Biochemist: The target is the Nodulation protein from Phyllobacterium, and the binder is a nanobody. Both are numbered straight along the chains shown, not by an antibody scheme.
Target sequence: MSQEPGIVRRLLTSARTLAATSRQEQQTLLREAAKQIEAYQSLLALYGSAAYEIDEDICGRLTDYADRIDFSYLDETRLVMLEAAAVIRRLRLLLGITPESSKP
Starting nanobody, the first parent: QVQLVESGGGSVQPGESLRLSCQASGRPSILLFAAWYRQAPGKQRELVARINLTGYTFYGDSAWGRFTISRDNTRNTVYLQMTSLNVEDTAVYYCNGDLVDEDDGLTIDDYWGRGTQVTVSS

The two are predicted to dock like this:
């Protein structure tokens, strides 16, 4: 039974092969990541987040970056995708959500 | 095996400065984000500062205007420059970070250093 890759896996995969990924694909992926992070941050606010500082405006930064993707360097885009993956991973751990598999 | 190694701790007098370093070593990896935490005797561990892979920083209340976090991605190293130290800054300082494995690019793990002691006394 195959599963579609989750957002963390897609971010990491795109970061590895960024030159083969269109700017539109990069933009879409970063916007999906921001949306997922916002959802997790909202859930943490309901449960009184314990260890993670939730004041960081990562969603705003990802959205702003995606809006200007055509004027961005690939090296910078790679770093932004890795950061988004790391944030989502940490938010899932804080929420007790099962992490995505890193392998099929 | 990957580890985070802190250095630069020590004893100083109030008003002096220290610079802490934290370096990821072992298997090739990329330090995604990093943070400095501290724990004083009888207190809970608290966030001092964090820095994201792209250079964005956040400072806890205890670091107000006195501490600067920075990173050197070419050395896989994060720094905490501490100035105007006072007795209340006495604590064990811990480095924390997420690293992605460079071989597969898909495995992220969380690591803590063993800590470095900072003592401020007159």
Every verdict on binding here comes from scoring a predicted interface, and the structures are models too; nothing is measured. The first trial pairs two swaps, N52G in CDR2 and I108D in CDR3. What happens to binding if we go with them?

Structural biologist: It is predicted to get weaker, so the parent stays as it is. In the parent, the binder's N52 hydrogen-bonds to the target's E83, and I108 packs on L12, A85 and R89 while its backbone hydrogen-bonds to R89. The variant's pose is too uncertain to read new contacts. Glycine has no side chain to reach E83, and aspartate is a poor match for a greasy patch, so either swap could plausibly hurt; the trial can't separate them.

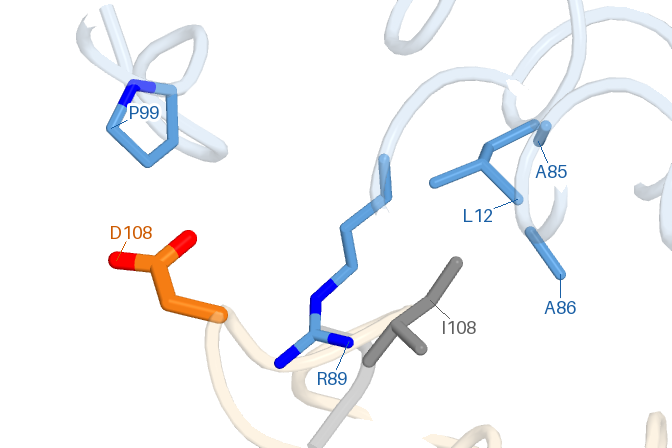
I108D, with the old side chain in gray, the new one in orange and target residues L12, A85, A86, R89 and P99 in blue, the variant laid onto the earlier design's pose. These views use one predicted model apiece and draw its polar contacts as dashes; the description keeps to bonds found in a majority of the models.

Biochemist: Next, L32M in CDR1 with G105F in CDR3. Harmful or helpful to the complex with the target?

Structural biologist: Harmful, by the prediction, and the parent is unchanged. The binder's L32 packs on the target's L82 and A86, while G105 only grazes L12 and R16. With the variant's pose unreliable, its contacts can't explain the drop. Phenylalanine is far larger than glycine, so crowding at 105 is one possible reason, but L32M came along too.

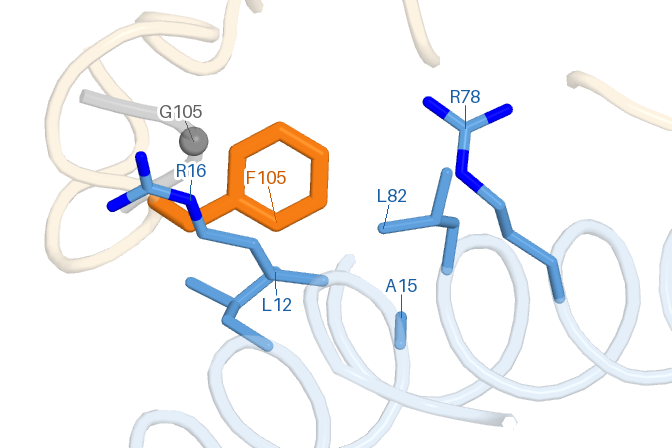
G105F, with target residues L12, A15, R16, R78 and L82.

Biochemist: Now two CDR2 swaps, L53V and Y56H. Evaluate their effect on the binder's affinity for the target.

Structural biologist: Affinity is predicted to increase, and both swaps enter the parent. L53 packed on the target's L79 and L82; V53 keeps L79 and leans on E83 instead of L82. Y56 packed on R61, and H56 still does, adding a hydrogen bond to it. Elsewhere, the binder's Y37 and R50 gain hydrogen bonds to E53, R50's to its backbone. L47 now packs on Y52, though F58 lets go of E53. A smaller side chain at 53 may sit more easily here, but the two swaps share the credit.

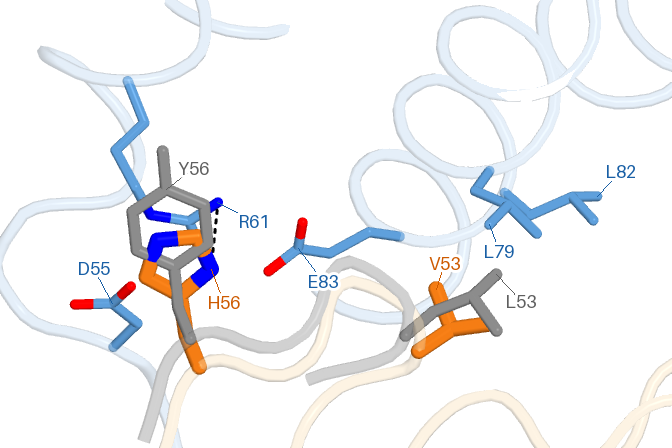
L53V and Y56H, with target residues D55, R61, L79, L82 and E83.

Biochemist: Three swaps this time: F58M in CDR2, plus G97S and D98R in CDR3. What happens to binding?

Structural biologist: It gets much weaker, according to the prediction, so none is kept. In the parent, the binder's D98 forms salt bridges with the target's R89 and R90, F58 packs on Y52, and G97 lies lightly against R90. The new pose can't be trusted in detail. The likeliest reason is charge: D98R puts a positive side chain where two arginines had a negative partner. Still, three swaps changed at once.

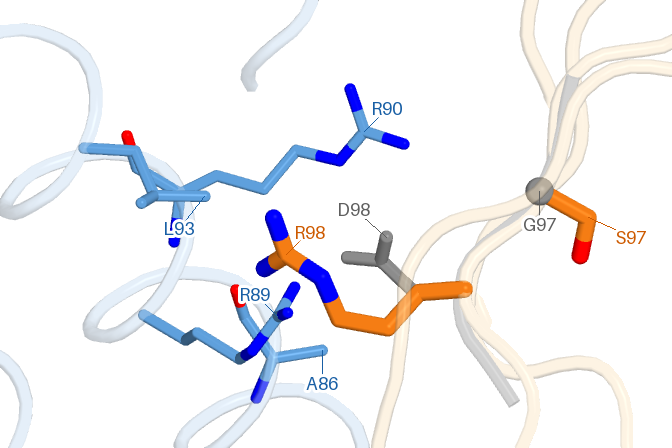
D98R and G97S, with target residues A86, R89, R90 and L93, the variant laid onto the earlier design's pose.

Biochemist: Back to CDR2 with V53W, joined by D109A in CDR3. Is the pair harmful or helpful?

Structural biologist: Harmful, the model predicts, and the parent keeps V53 and D109. Locally that is surprising: W53 still packs on the target's L79 and E83, and adds V80 and a hydrogen bond to E83. A109 grazes R89 much as D109 did. But the binder's L32 loses A86, L47 loses Y52 and R50 loses D55, while V100 gains L82. Perhaps the bulky tryptophan gains its own contacts at its neighbors' expense; D109A may also contribute.

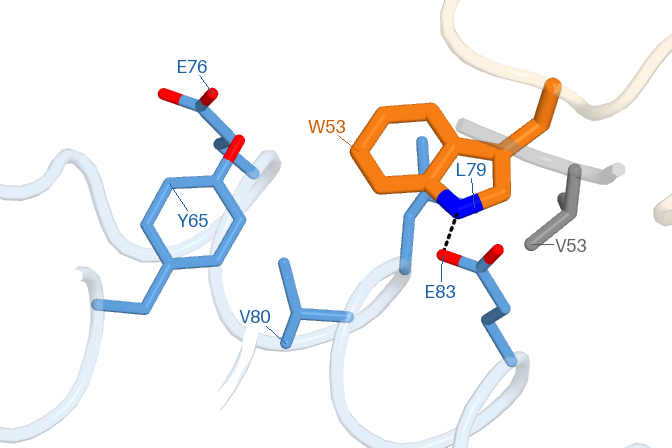
V53W, with target residues Y65, E76, L79, V80 and E83.

Biochemist: Evaluate the effect on affinity of two CDR3 swaps, L106D and D109L.

Structural biologist: No discernible effect is predicted, and the parent stays put. L106 packs on the target's L12 and R16. D106 gives up L12 but forms a salt bridge with R16 and packs on R9. L109 brushes R89, as D109 did. The backbone of the binder's G105 gains a hydrogen bond to R16, while D110 loses its salt bridge with R89. A new charge pair may roughly offset the lost greasy contact.

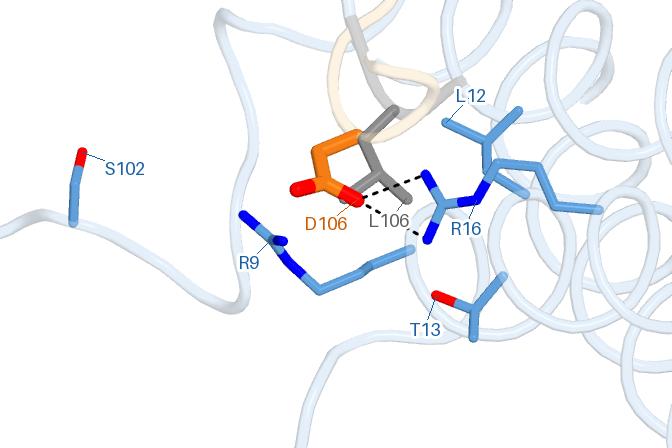
L106D, with target residues R9, L12, T13, R16 and S102.

Biochemist: L106D again, now with G105E and D109G. What happens to binding?

Structural biologist: A large loss is predicted, so the parent is kept. G105 sits lightly against the target's L12 and R16, L106 packs on the same two, and D109 just meets R89. No dependable pose comes back, so the contacts don't explain the fall. L106D was tolerated beside D109L, which shifts suspicion toward G105E, D109G or the combination. A negative charge near R16 might have been expected to help; evidently that isn't enough here.

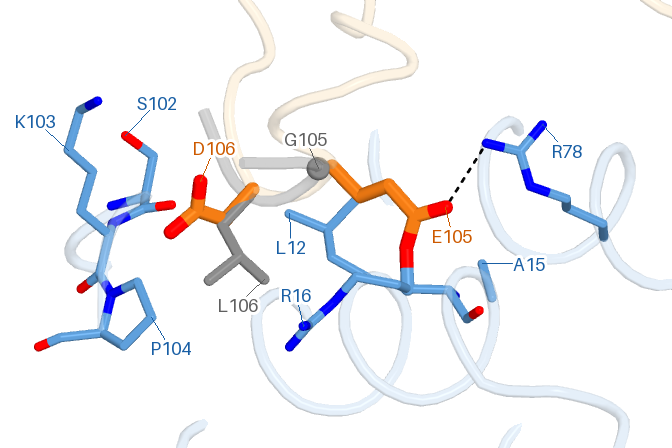
L106D and G105E, with target residues L12, A15, R16, R78, S102, K103 and P104.

Biochemist: A single swap in CDR1, I30V. Harmful or helpful?

Structural biologist: Neither; it is predicted to be roughly neutral, and I30 remains in the parent. I30 lies at the edge of the contact, lightly touching the target's R78 and L82, and V30 touches only R78. The binder's R50 also loses a hydrogen bond to the backbone of I54, and D110 its salt bridge with R89. Trimming a greasy side chain slightly at such a marginal spot probably matters little.

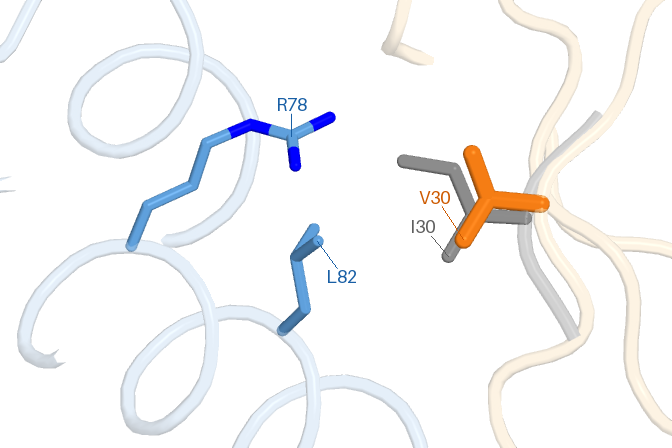
I30V, with target residues R78 and L82.

Biochemist: Evaluate the effect of G97S, in CDR3, on its own.

Structural biologist: Affinity is predicted to be about the same, so the parent doesn't change. G97 only skims the target's R90, and S97 makes no lasting contact. I108 loses A85 and D110 loses R89, yet the prediction hardly moves. This also helps with the earlier trio: G97S alone looks harmless, so F58M, D98R or the combination is the better suspect there.

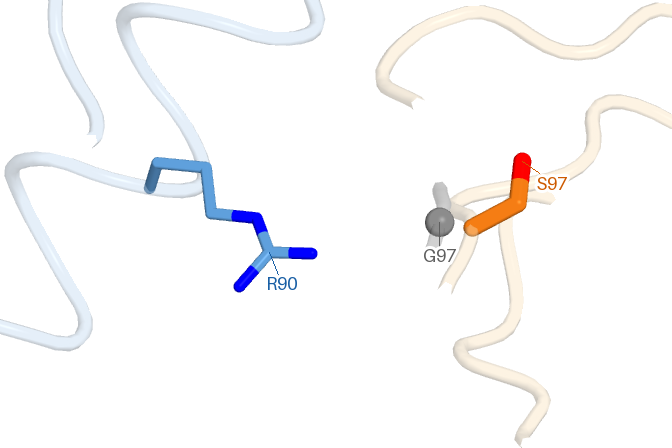
G97S, with target residue R90.

Biochemist: Three together: F33Y in CDR1, V53F in CDR2 and D98G in CDR3. What happens to binding?

Structural biologist: It is predicted to weaken sharply, and the parent carries on. There, the binder's F33 packs on the target's E53 and R90, V53 on L79 and E83, and D98 holds its salt bridges with R89 and R90. The variant's own contacts are too uncertain to read. Losing the negative charge at 98 is a reasonable explanation, but the other two swaps could share the blame.

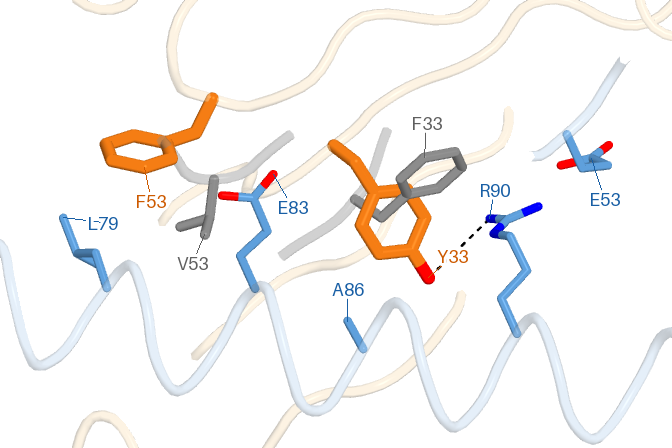
V53F and F33Y, with target residues E53, L79, E83, A86 and R90.

Biochemist: T54I in CDR2 with D98Y in CDR3: harmful or helpful?

Structural biologist: Very harmful, in the prediction, so T54 and D98 stay in the parent. T54 packs on the target's L79, V80 and E83 and hydrogen-bonds to E83; D98 pairs with R89 and R90. Again, no trustworthy pose shows what replaces them. Isoleucine's side chain can't hydrogen-bond and tyrosine is normally uncharged, so both swaps discard a polar partnership. Which costs more is unknown.

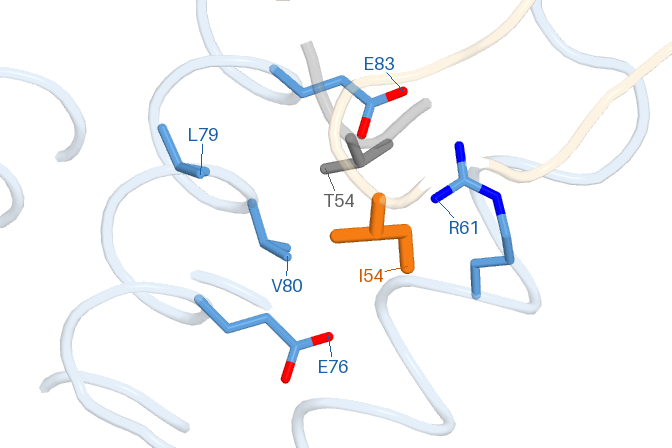
T54I, with target residues R61, E76, L79, V80 and E83.

Biochemist: Evaluate the effect of L106W, in CDR3, on the binder's affinity.

Structural biologist: No real change is predicted, and L106 stays in the parent. The tryptophan trades the target's L12 for A15 and L82 while still packing on R16. Meanwhile, two backbone hydrogen bonds disappear, D104's to R16 and I108's to R89. The broad aromatic surface finds new contacts, and those losses may cancel the gain.

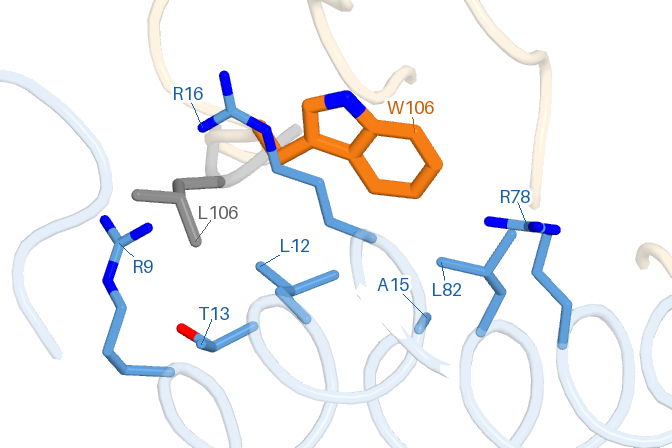
L106W, with target residues R9, L12, T13, A15, R16, R78 and L82.

Biochemist: I108L in CDR3, alone. What happens to binding?

Structural biologist: It is predicted to improve, and L108 joins the parent. I108 packed on the target's L12, A85 and R89; L108 keeps all three, adds A86 and retains the backbone hydrogen bond to R89. The binder's D98 also reaches A86 and V100 reaches L82, although L32 loses A86, R50 its hydrogen bond to the backbone of E53, and T54 its packing on L79. Leucine is just as greasy but differently shaped, and may fill this patch better.

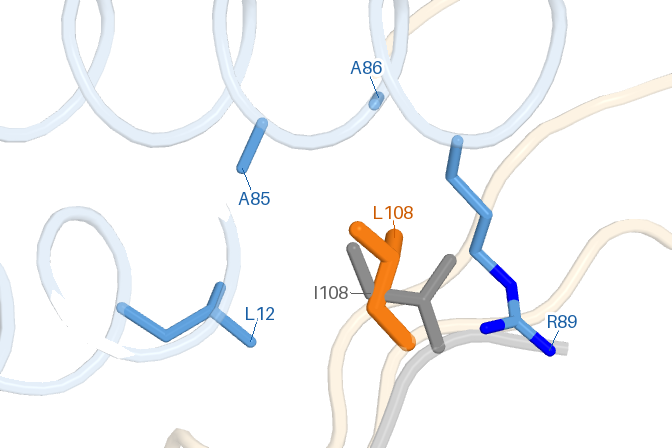
I108L, with target residues L12, A85, A86 and R89.

Biochemist: Three swaps on that parent: F33L in CDR1, with L106W and T107H in CDR3. Harmful or helpful?

Structural biologist: Helpful, by the prediction, and all three enter the parent. F33 and T107 had no steady target contact in this parent. L33 now packs on the target's A86 and V87, and H107 on K103. W106 exchanges L12 and T13 for A15, R16, R78, L82 and P104. The binder's D104 gains a salt bridge with K103 but loses its backbone hydrogen bond to R16, and L108 loses the one to R89. Wider nonpolar contact probably helps. L106W alone was neutral on an earlier parent, so it can't claim the gain by itself.

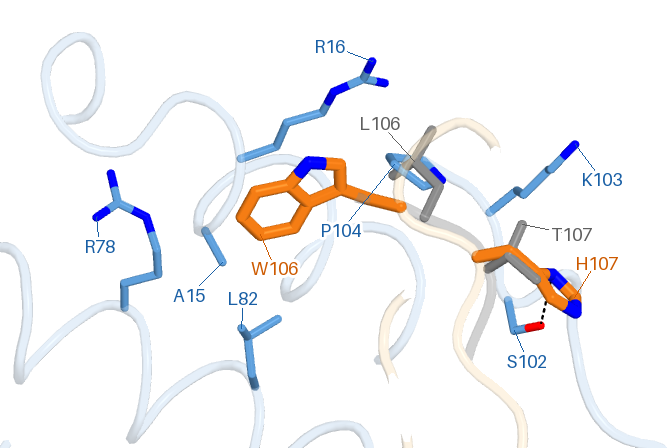
L106W and T107H, with target residues A15, R16, R78, L82, S102, K103 and P104.

Biochemist: Evaluate the effect of L33F in CDR1 with V100L and G105M in CDR3.

Structural biologist: Affinity is predicted to drop steeply, so the parent keeps L33, V100 and G105. F33 leaves the target's A86 and V87 for E53 and R90, L100 moves from L82 to L12, and M105 packs on R16. The binder's L32 regains A86, and T54 regains L79 and a hydrogen bond to E83. Against that, D104 loses its salt bridge with K103, W106 loses A15 and D98 loses A86. The swaps seem to disturb contacts that worked together, though none can be singled out.

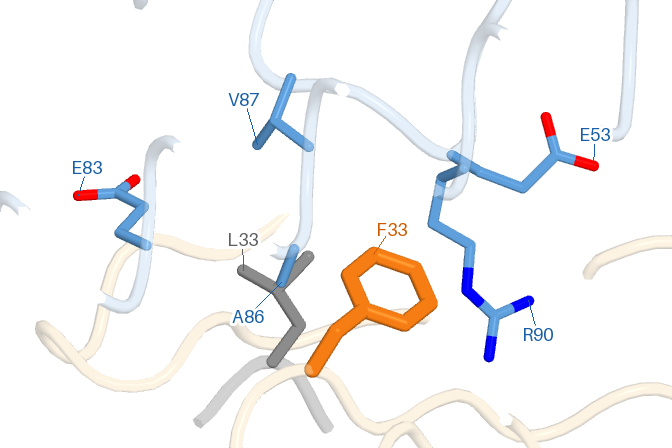
L33F, with target residues E53, E83, A86, V87 and R90.

Biochemist: One CDR1 swap, L32P. What happens to binding?

Structural biologist: It is predicted to weaken, and the parent stands. The contacts don't show why: P32 still packs on the target's L82 and adds A86, T54 gains packing and a hydrogen bond to E83, and H56 gains a hydrogen bond to R61. Only V53's packing on E83 is lost. Proline stiffens a backbone, which might strain the loop, but that is a guess.

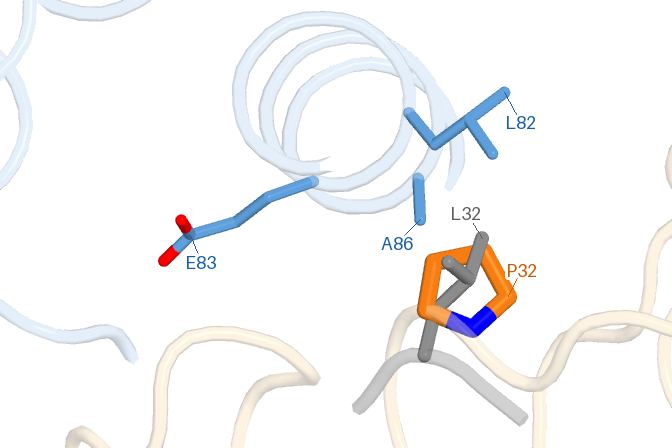
L32P, with target residues L82, E83 and A86.

Biochemist: Which design does that leave?

Structural biologist: The parent with F33L, L53V, Y56H, L106W, T107H and I108L. It is predicted to bind far better than the start, with moderate confidence in its interface.
Final nanobody: QVQLVESGGGSVQPGESLRLSCQASGRPSILLLAAWYRQAPGKQRELVARINVTGHTFYGDSAWGRFTISRDNTRNTVYLQMTSLNVEDTAVYYCNGDLVDEDDGWHLDDYWGRGTQVTVSS

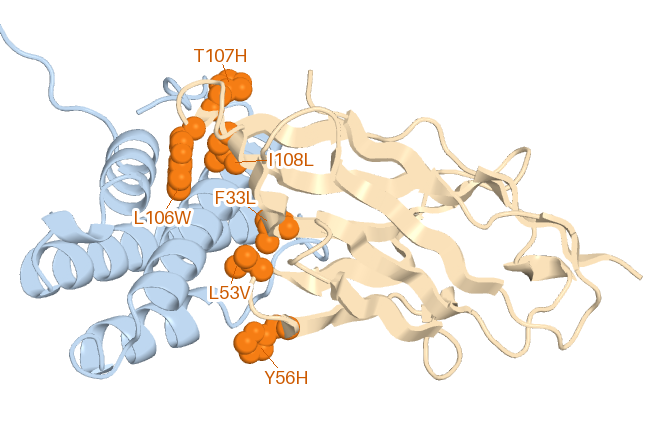
The whole final complex, target in pale blue and binder in pale orange, with the side chains that differ from the start as orange spheres.

Biochemist: So what does this target want from a binder?

Structural biologist: The predictions favor greasy side chains against its helices, and acids facing its arginines. Leucine at 108 is the clearest case, since that swap was tested alone: it covers L12, A85 and A86, whereas aspartate there appeared in a losing pair. L33 adds A86 and V87, and W106 spreads over A15, R16, R78, L82 and P104, but their gain came jointly with H107. Position 106 also tolerates leucine or aspartate in some settings.

Keep D98, which faces R89 and R90: arginine, glycine and tyrosine there all appeared in steep losses, though always with other swaps. D109 and D110 also pair with R89 in the final model, but the evidence at 109 is mixed. D104 meets K103. On the other side, N52 offers E83 a hydrogen bond, while Y37 and R50 hold the stretch from Y52 to D55.

At 53, prefer compact valine; tryptophan and phenylalanine both came with losses. H56 suits R61, with credit shared with V53. Leave G105 alone, since phenylalanine, glutamate and methionine all featured in losing combinations. Keep leucine at 32: proline alone was predicted to hurt. And don't judge a swap by its own contacts only, because W53 and P32 gained some and still lost.